Nanobody variants against a bacterial effector binding domain

The target was a bacterial transcription activator effector binding domain-containing protein from Pseudomonadota, possibly represented here by a single domain. Its binding site combined a helical surface, nearby loops and a small piece of strand.

Target sequence: MDRKTVEPMTVLYATQELTIPEVGRYAEKYLPELMAQAKQRDLKVVGPWVFISYQLPKNGKDRYRVEFCLPIAPADNPVAGAFPIKSLGQFSCAFVPYHGGLRQLFSQGYQPLVRDMVAAKMAFTGESREVYHAWNGPNSPDNRVEIQFGVA

Starting nanobody (VHH) sequence: EVQLVESGGGVVQPGGSLRLSCAASGFTISNAVESWVRQAPGKGPEWVSSIISLFDLTLYADSVKGRFTISRDNSKNTLYLQMNSLRPEDTALYYCARDKGFLNLGDRDVSSQGTLVTVSS

Folding the sequences together gives this model.
């Protein structure tokens, strides 16, 4: 794993309380709606999808909050719409890349990151992110997902 | 109502093996984060091993890697610690615990009372 500070960004986003297996279904709901809103409100998309998890749970049955975020260029007084806009500040994180399908995201993507953070005695902030640099379907070996865990 | 009860401690010679068991009631062990912790005479608690099912991850203190194996049996709702190649410095009270989550591992909300393991010739 490596560490970095993610620079501030502006996002158009949807929020949902869900369980881990439900993330895909809600992504299929919100991502097209967010893209349509960005076009309708003349917002310039400037980065890949960012899914932000607040207090990622220990199992697939506990509910937690996720924000489905579309990075956009800053705008003064943007037109109001169905989805809110907010600024994200700097984000200090430990991170790893993951290449592959989503079935092994936790066991092969998250596992080495969590193992290394525990070994280094890093303090988790409770915020984690998935950055979807490439998406080719849930079972594709060509997906590129960056997993980020917030650190103090 | 939420309880962890451990067993399997005893006296063993150096190089020997023991298997500790920790039976859970009031919660499902496969949906949680569990740990083994030990406390040697006159010392503070020392983390030994954890299992985090969400990530298919087992973790070990450096002092026990390669000798100890954490596992569980979901049908019996029971956590295990297989201890091989035991050394005198492994002598301690061993207890199991449920961690609150995988964030800040070692933040425990339920613990057992402990079972004594003595390694001496």
């Amino acid at each position: 794993m490596d560490r970095k500070t993610v620079e501030p960004m502006t996002v158009l986003y949807a929020t949902q309380e869900l369980t881990i297996p439900e993330v895909g279904r809600y992504a299929e709901k919100y991502l097209p709606e967010l893209m349509a809103q960005a076009k309708q409100r003349d917002l310039k998309v400037v980065g890949p999808w960012v899914f932000i998890s607040y207090q990622l749970p220990k199992n697939g049955k506990d509910r937690y909050r996720v924000e489905f975020c579309l990075p956009i260029a800053p705008a003064d007084n943007p037109v109001a719409g169905a989805f809110p806009i907010k600024s994200l500040g700097q984000f200090s994180c430990a991170f790893v890349p993951y290449h592959g399908g989503l079935r092994q995201l936790f066991s092969q993507g998250y596992q080495p990151l969590v193992r290394d953070m525990v070994a280094a005695k890093m303090a988790f902030t409770g915020e984690s992110r998935e950055v979807y640099h490439a998406w080719n379907g849930p079972n594709s070996p060509d997906n590129r997902v960056e997993i980020q865990f917030g650190v103090a | 109502e939420v309880q962890l009860v451990e067993s399997g401690g005893g006296v063993v010679q150096p190089g020997g093996s023991l298997r500790l068991s920790c039976a859970a009631s009031g919660f499902t062990i496969s949906n949680a984060v569990e740990s083994w912790v030990r406390q040697a005479p006159g010392k503070g608690p020392e983390w030994v091993s954890s299992i985090i099912s969400l990530f298919d991850l087992t973790l070990y203190a450096d002092s026990v890697k390669g000798r100890f194996t954490i596992s569980r049996d979901n049908s019996k709702n029971t956590l295990y610690l297989q201890m091989n190649s035991l050394r005198p410095e492994d002598t301690a009270l061993y207890y199991c615990a449920r961690d609150k989550g995988f964030l800040n591992l070692g933040d425990r909300d339920v613990s057992s009372q402990g079972t004594l393991v003595t390694v001496s010739s």

All structures and binding changes were computed, not measured in the lab. Numbering is sequential along each chain and follows no antibody scheme.

In the starting model, binder Phe55, Leu57, Leu59 and Leu105 lay along the target's helical surface from Phe106 to Val118. Binder Asn31, Val33, Leu54 and Phe102 met the target loop around Lys58, and binder Leu103 rested against target Phe124. Each candidate was made from, and compared with, the best design so far, called the parent.

The first candidate was G101Q/F102E. Binder Gly101 had only grazed target Lys58, while Phe102 lay against target Leu56, Lys58 and Phe149. The predicted effect was strongly negative, and the starting design remained the parent. No reliable binding pose emerged. Placing a carboxylate among largely hydrophobic neighbours was a plausible cause, although the loss of glycine's flexibility could also have contributed.

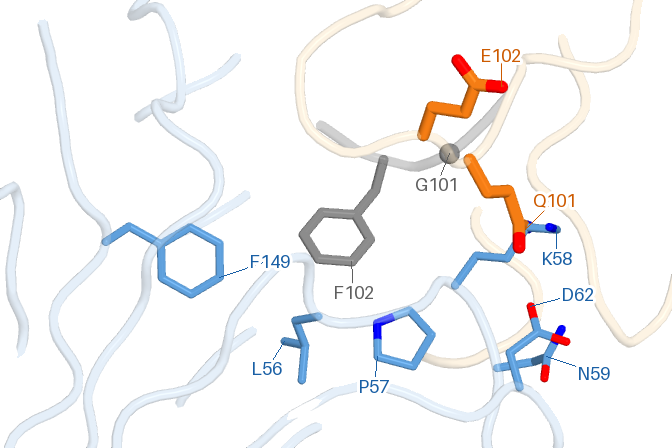
G101Q/F102E laid onto the parent's pose, with old side chains gray, new ones orange and target residues, including Leu56, Lys58 and Phe149, blue. Dashes in these pictures mark polar contacts in a single prediction; a bond that most other predictions lack is treated as absent in the text.

L105Y replaced a binder leucine that touched Val118 on the target's helical surface. This candidate ranked far lower and could not be placed on the target with confidence. Leucine and valine make a compact aliphatic pairing, and tyrosine may have been too long or too polar for the same space.

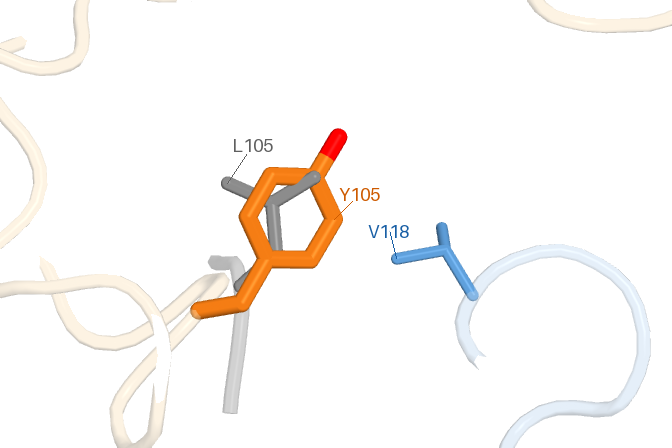
L105Y overlaid on the parent's pose beside target Val118.

In A32D/F55N, the original alanine had brushed target Lys58. The phenylalanine had nestled among target Phe106, Tyr110, Gln111 and Val114, with a backbone hydrogen bond to Gln111. The pair was predicted to be highly deleterious, leaving the binding geometry uncertain. Asparagine probably could not replace the ring's broad nonpolar contact, but its effect was not separated from that of the new aspartate.

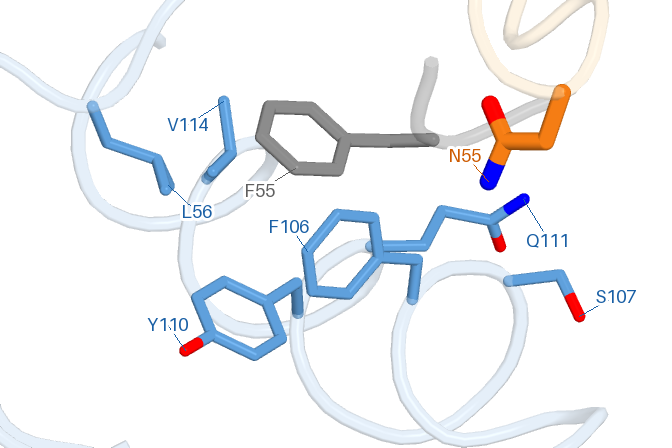
F55N on the parent's pose, among target Phe106, Tyr110, Gln111 and Val114.

Binder Leu59, which leaned on target Arg115 and Val118, became lysine in L59K. The candidate ranked far below the parent and gave no dependable complex. The edit likely weakened a hydrophobic contact while bringing a positive charge close to the target's arginine.

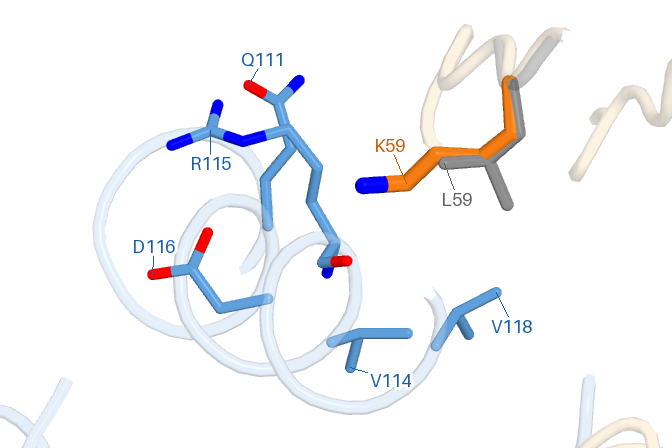
L59K superimposed on the parent's pose near target Arg115 and Val118.

F55Y/L57I added a hydroxyl to the binder ring beside target Phe106, Tyr110, Gln111 and Val114, and reshaped the leucine touching target Gln111, Val114 and Arg115. The predicted effect was large and negative, with no trustworthy pose. Both edits were chemically conservative, which suggested a close steric fit along this surface, though either could have been responsible.

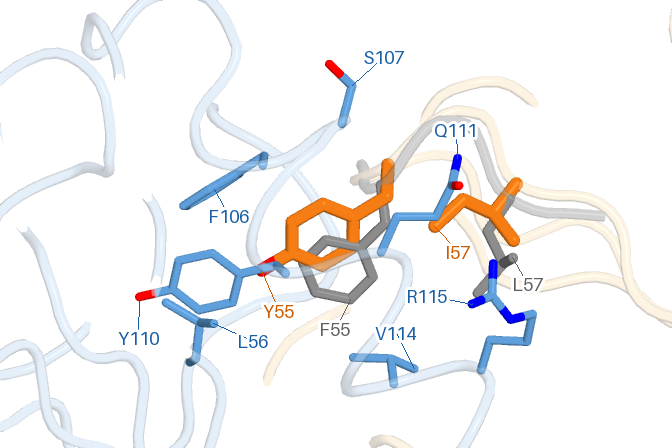
F55Y/L57I on the parent's pose, with target Phe106, Tyr110, Gln111, Val114 and Arg115.

N104F altered a binder asparagine that had no persistent contact with the target. It was predicted to be strongly deleterious, and the nanobody's placement became uncertain. Lost contacts could not explain this. Asparagine readily adopts turn conformations, so a bulky hydrophobic replacement may have disturbed the loop that presented binder Leu103 and Leu105.

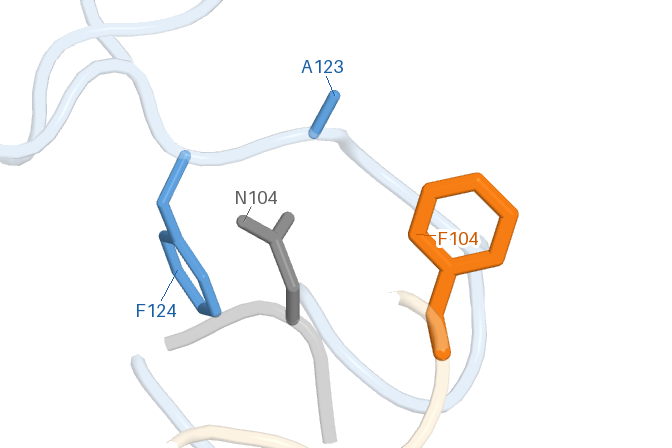
N104F laid onto the parent's pose near target Ala123 and Phe124.

The next candidate carried D56V/L103K. Binder Asp56 had made a backbone hydrogen bond to target Gln111, and Leu103 had packed against target Phe124. It ranked much lower and yielded no convincing pose. Lysine may have suited the hydrophobic contact poorly, or valine may have shifted the backbone at position 56; the paired edit could not distinguish these.

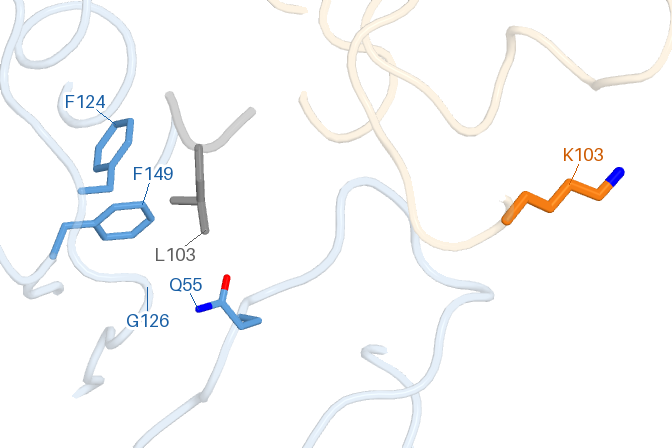
L103K overlaid on the parent's pose beside target Phe124 and Phe149.

N31D, still made on the starting design, changed an asparagine whose backbone hydrogen-bonded to target Asn59. The predicted effect was positive, and this candidate became the parent. Asp31 kept that bond, packed against target Asn59 and Lys61, and formed a salt bridge with Lys61. The gain most likely came from adding a complementary charge with almost no change in size.

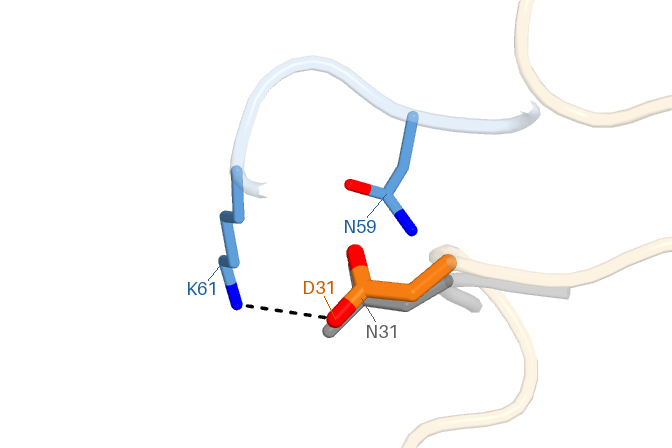
N31D with target Asn59 and Lys61.

D31L/K100E replaced the aspartate paired with target Asn59 and Lys61, along with a binder lysine whose backbone hydrogen-bonded to target Lys58. The candidate ranked far lower, and no pose was well supported. Leucine could not make the salt bridge, which probably mattered, but the charge reversal at position 100 may have carried its own cost.

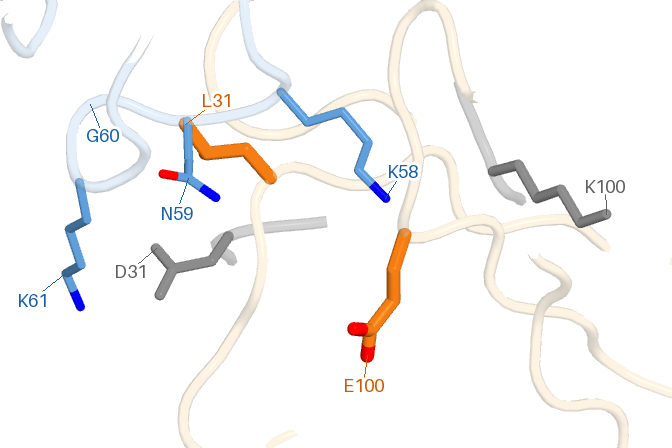
D31L/K100E on the parent's pose, along the target loop from Lys58 to Lys61.

D31S changed only the aspartate that contacted target Asn59 and Lys61. It was predicted to be deleterious, so Asp31 stayed. Serine preserved the backbone hydrogen bond to Asn59 but lost the salt bridge and the packing, and binder Leu54 also lost its contact with Asn59. With both serine and asparagine ranking below aspartate, the negative charge appeared to be the useful feature.

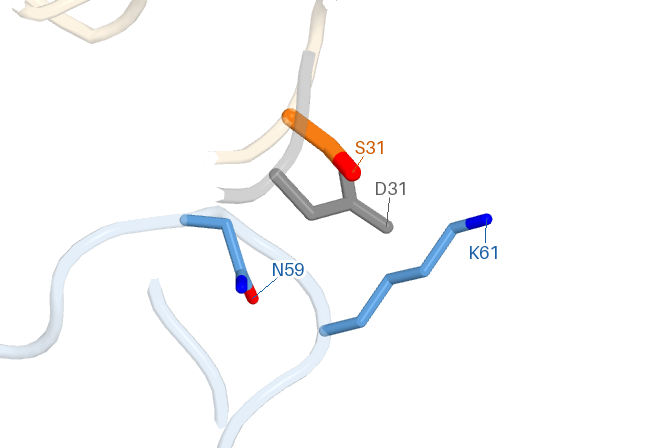
D31S beside target Asn59 and Lys61.

G101E/F102L edited the glycine that skimmed target Lys58 and the phenylalanine that, in this parent, touched target Leu56, Val114 and Phe149. The candidate ranked higher, and both edits were carried forward with N31D. Glu101 made only glancing contact with target Gln55 and Lys58, while Leu102 packed against target Leu56 and Lys58. Unlike G101Q/F102E, this pair kept position 102 hydrophobic, which may explain the contrast, although the parents differed. An acid near Lys58 might also have helped, but no salt bridge appeared, and neither edit could be credited alone.

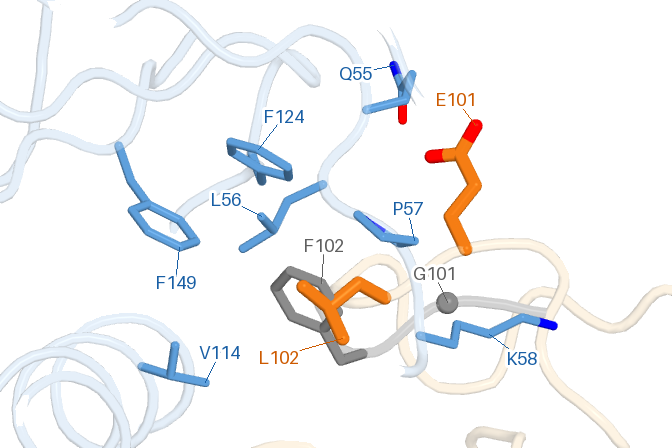
G101E/F102L with target Gln55, Leu56, Lys58, Val114 and Phe149.

R98Y replaced a binder arginine that sat near the like charge of target Lys58. The predicted effect was strongly negative, and the complex could not be modelled reliably. The contacts did not account for this, since removing a repulsion would ordinarily help. Arg98 lay at the base of the nanobody's third binding loop and may have supported its shape.

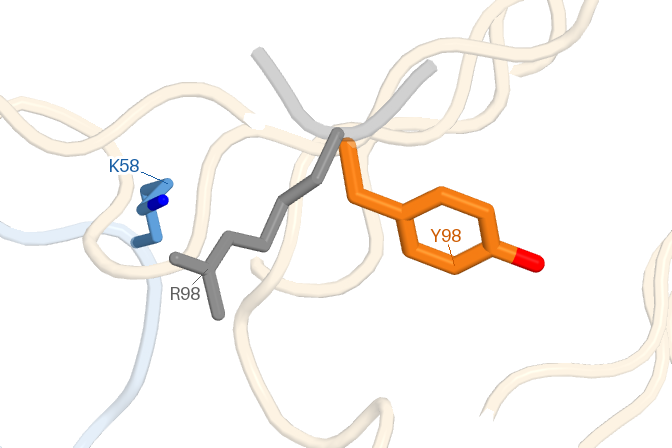
R98Y superimposed on the parent's pose near target Lys58.

In L54Y, the original leucine had fitted among target Ile20, Lys58, Asn59 and Phe106. The edit was predicted to be highly deleterious, with no credible pose. This position sat where the target's loop met its helices, and a rigid aromatic ring probably needed more room than the junction offered.

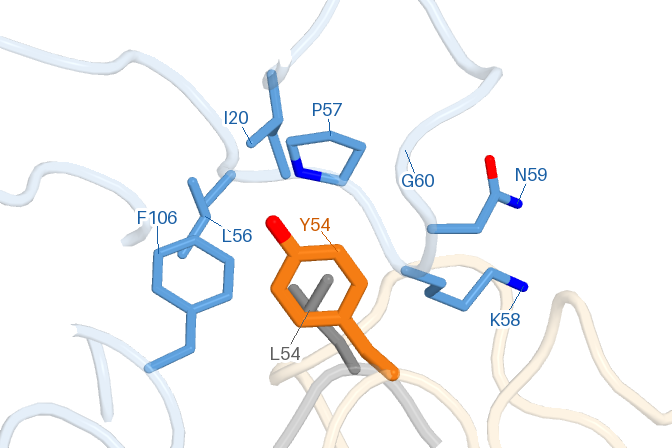
L54Y on the parent's pose, among target Ile20, Lys58, Asn59 and Phe106.

R108F changed a binder arginine that made no lasting contact with the target. It was predicted to be beneficial and joined the edits in the parent. Phe108 made no steady contact either, but binder Asn104 gained a hydrogen bond to the backbone of target Phe124. The benefit therefore seemed indirect, perhaps arising from a change in how the binder loop sat.

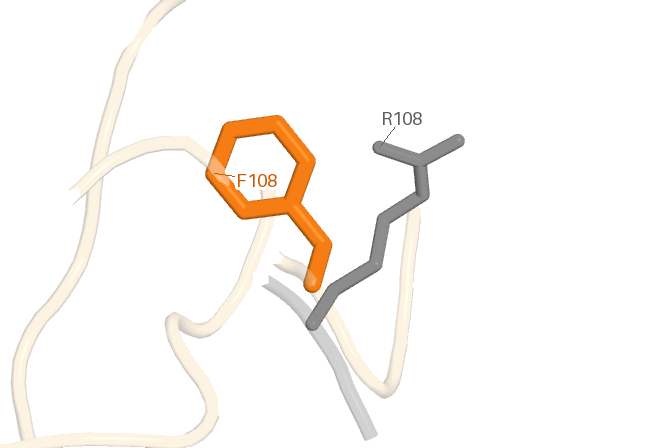
R108F, with no target residue close enough to be drawn.

V33D put an aspartate in place of the valine resting on target Lys58. The candidate ranked lower and was set aside. Asp33 still packed against Lys58 but formed no salt bridge, and binder Asp31 lost its packing against target Lys61. Valine probably suited the lysine's hydrocarbon stem, whereas an acid generally needs to reach the charged tip to be useful.

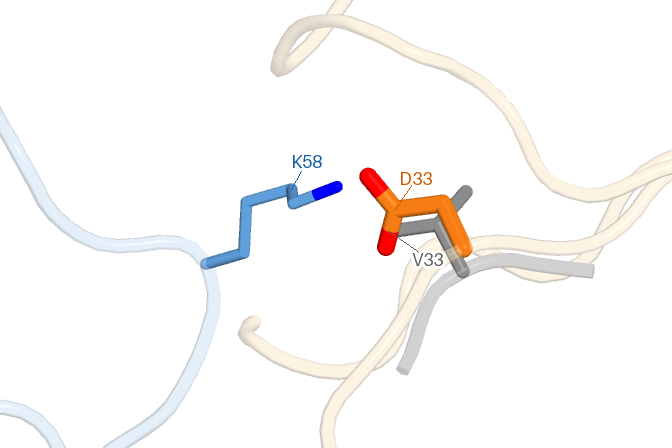
V33D beside target Lys58.

L57I, this time alone, changed the leucine lying on target Gln111, Val114 and Arg115. It ranked far below the parent. Isoleucine touched the same residues, so the contacts offered no explanation; branching closer to the backbone may have worsened the fit or strained the binder locally. This edit might have been enough to account for the F55Y/L57I result, leaving the effect of Tyr55 unresolved.

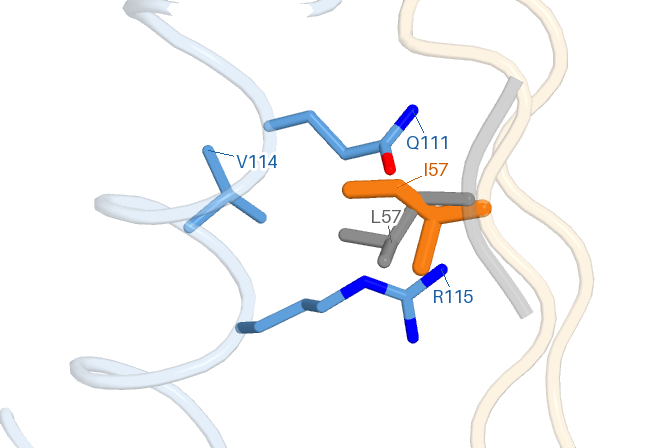
L57I with target Gln111, Val114 and Arg115.

N104V replaced the asparagine that now packed against target Phe124 and hydrogen-bonded to its backbone. The predicted effect was negative. Val104 held no steady target contact, and binder Lys100 lost its backbone hydrogen bond to target Lys58. Valine's inability to form a side-chain hydrogen bond was a likely cause. Since N104F had ranked far lower before the bond to Phe124 appeared, asparagine may also have helped shape the loop.

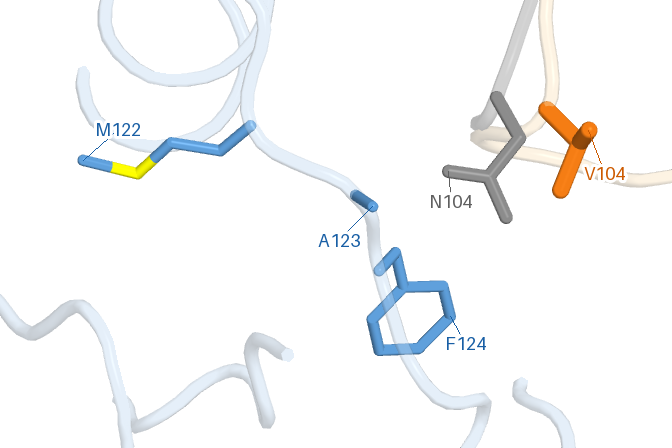
N104V near target Met122, Ala123 and Phe124.

L54F exchanged the leucine among target Ile20, Lys58, Asn59 and Phe106 for phenylalanine. It was predicted to be strongly deleterious, gave no reliable pose and left the parent unchanged. Because phenylalanine and tyrosine fared alike, ring size or shape was a likelier problem than tyrosine's hydroxyl.

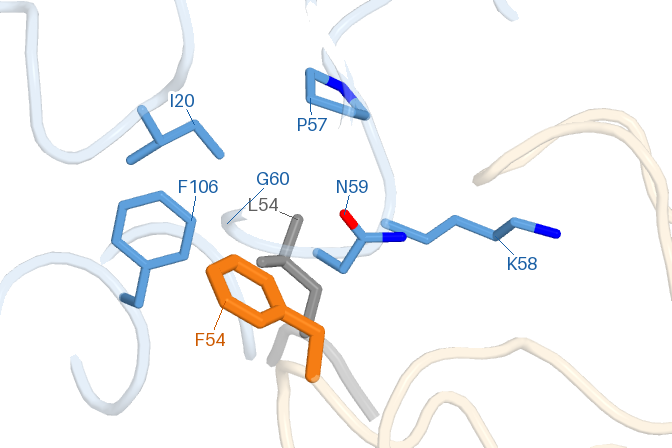
L54F laid onto the parent's pose with target Ile20, Lys58, Asn59 and Phe106.

The highest-ranked design of the series carried N31D/G101E/F102L/R108F. It ranked far above the starting design, and its interface was predicted with confidence.

Final sequence: EVQLVESGGGVVQPGGSLRLSCAASGFTISDAVESWVRQAPGKGPEWVSSIISLFDLTLYADSVKGRFTISRDNSKNTLYLQMNSLRPEDTALYYCARDKELLNLGDFDVSSQGTLVTVSS

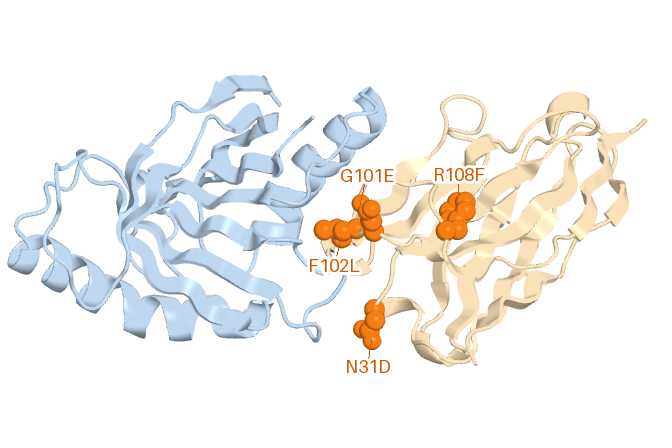
The whole final complex, with the target pale blue, the binder pale orange and the side chains that differ from the start as orange spheres.

Overall, the predictions favored closely fitted hydrophobic side chains across the target's helical surface. Binder Phe55 sat against target Leu56, Phe106, Tyr110, Gln111 and Val114, and binder Leu57, Leu59 and Leu105 extended that contact to target Arg115 and Val118. Binder Leu54 occupied the junction of loop and helices, while Leu103 finally lay against target Val114, Phe124 and Phe149. Single edits supported leucine at binder positions 54, 57, 59 and 105. The case for an aromatic ring at 55 and hydrophobic residues at 102 and 103 rested on modelled contacts and paired edits.

Around these residues, the predictions favored well-placed polar groups: aspartate at binder position 31 facing target Lys61, and asparagine at 104 reaching the backbone of target Phe124. Backbone hydrogen bonds tied binder Asp31 to target Asn59, binder Phe55 and Asp56 to target Gln111, and binder Asp99 and Lys100 to target Lys58. Near that lysine, the preferred binder residues were Val33, Arg98 and the Glu101 and Leu102 pair. Phe108 was favored without any steady target contact.

The predictions argued against aromatic rings at binder positions 54 and 105, isoleucine at 57, a positive charge at 59, an acid at 33 and hydrophobic replacements at 104. They also cautioned against judging an edit by nearby charge alone. Among the single edits near the target's lysines, the favored one formed a modelled salt bridge while keeping the shape of the original side chain.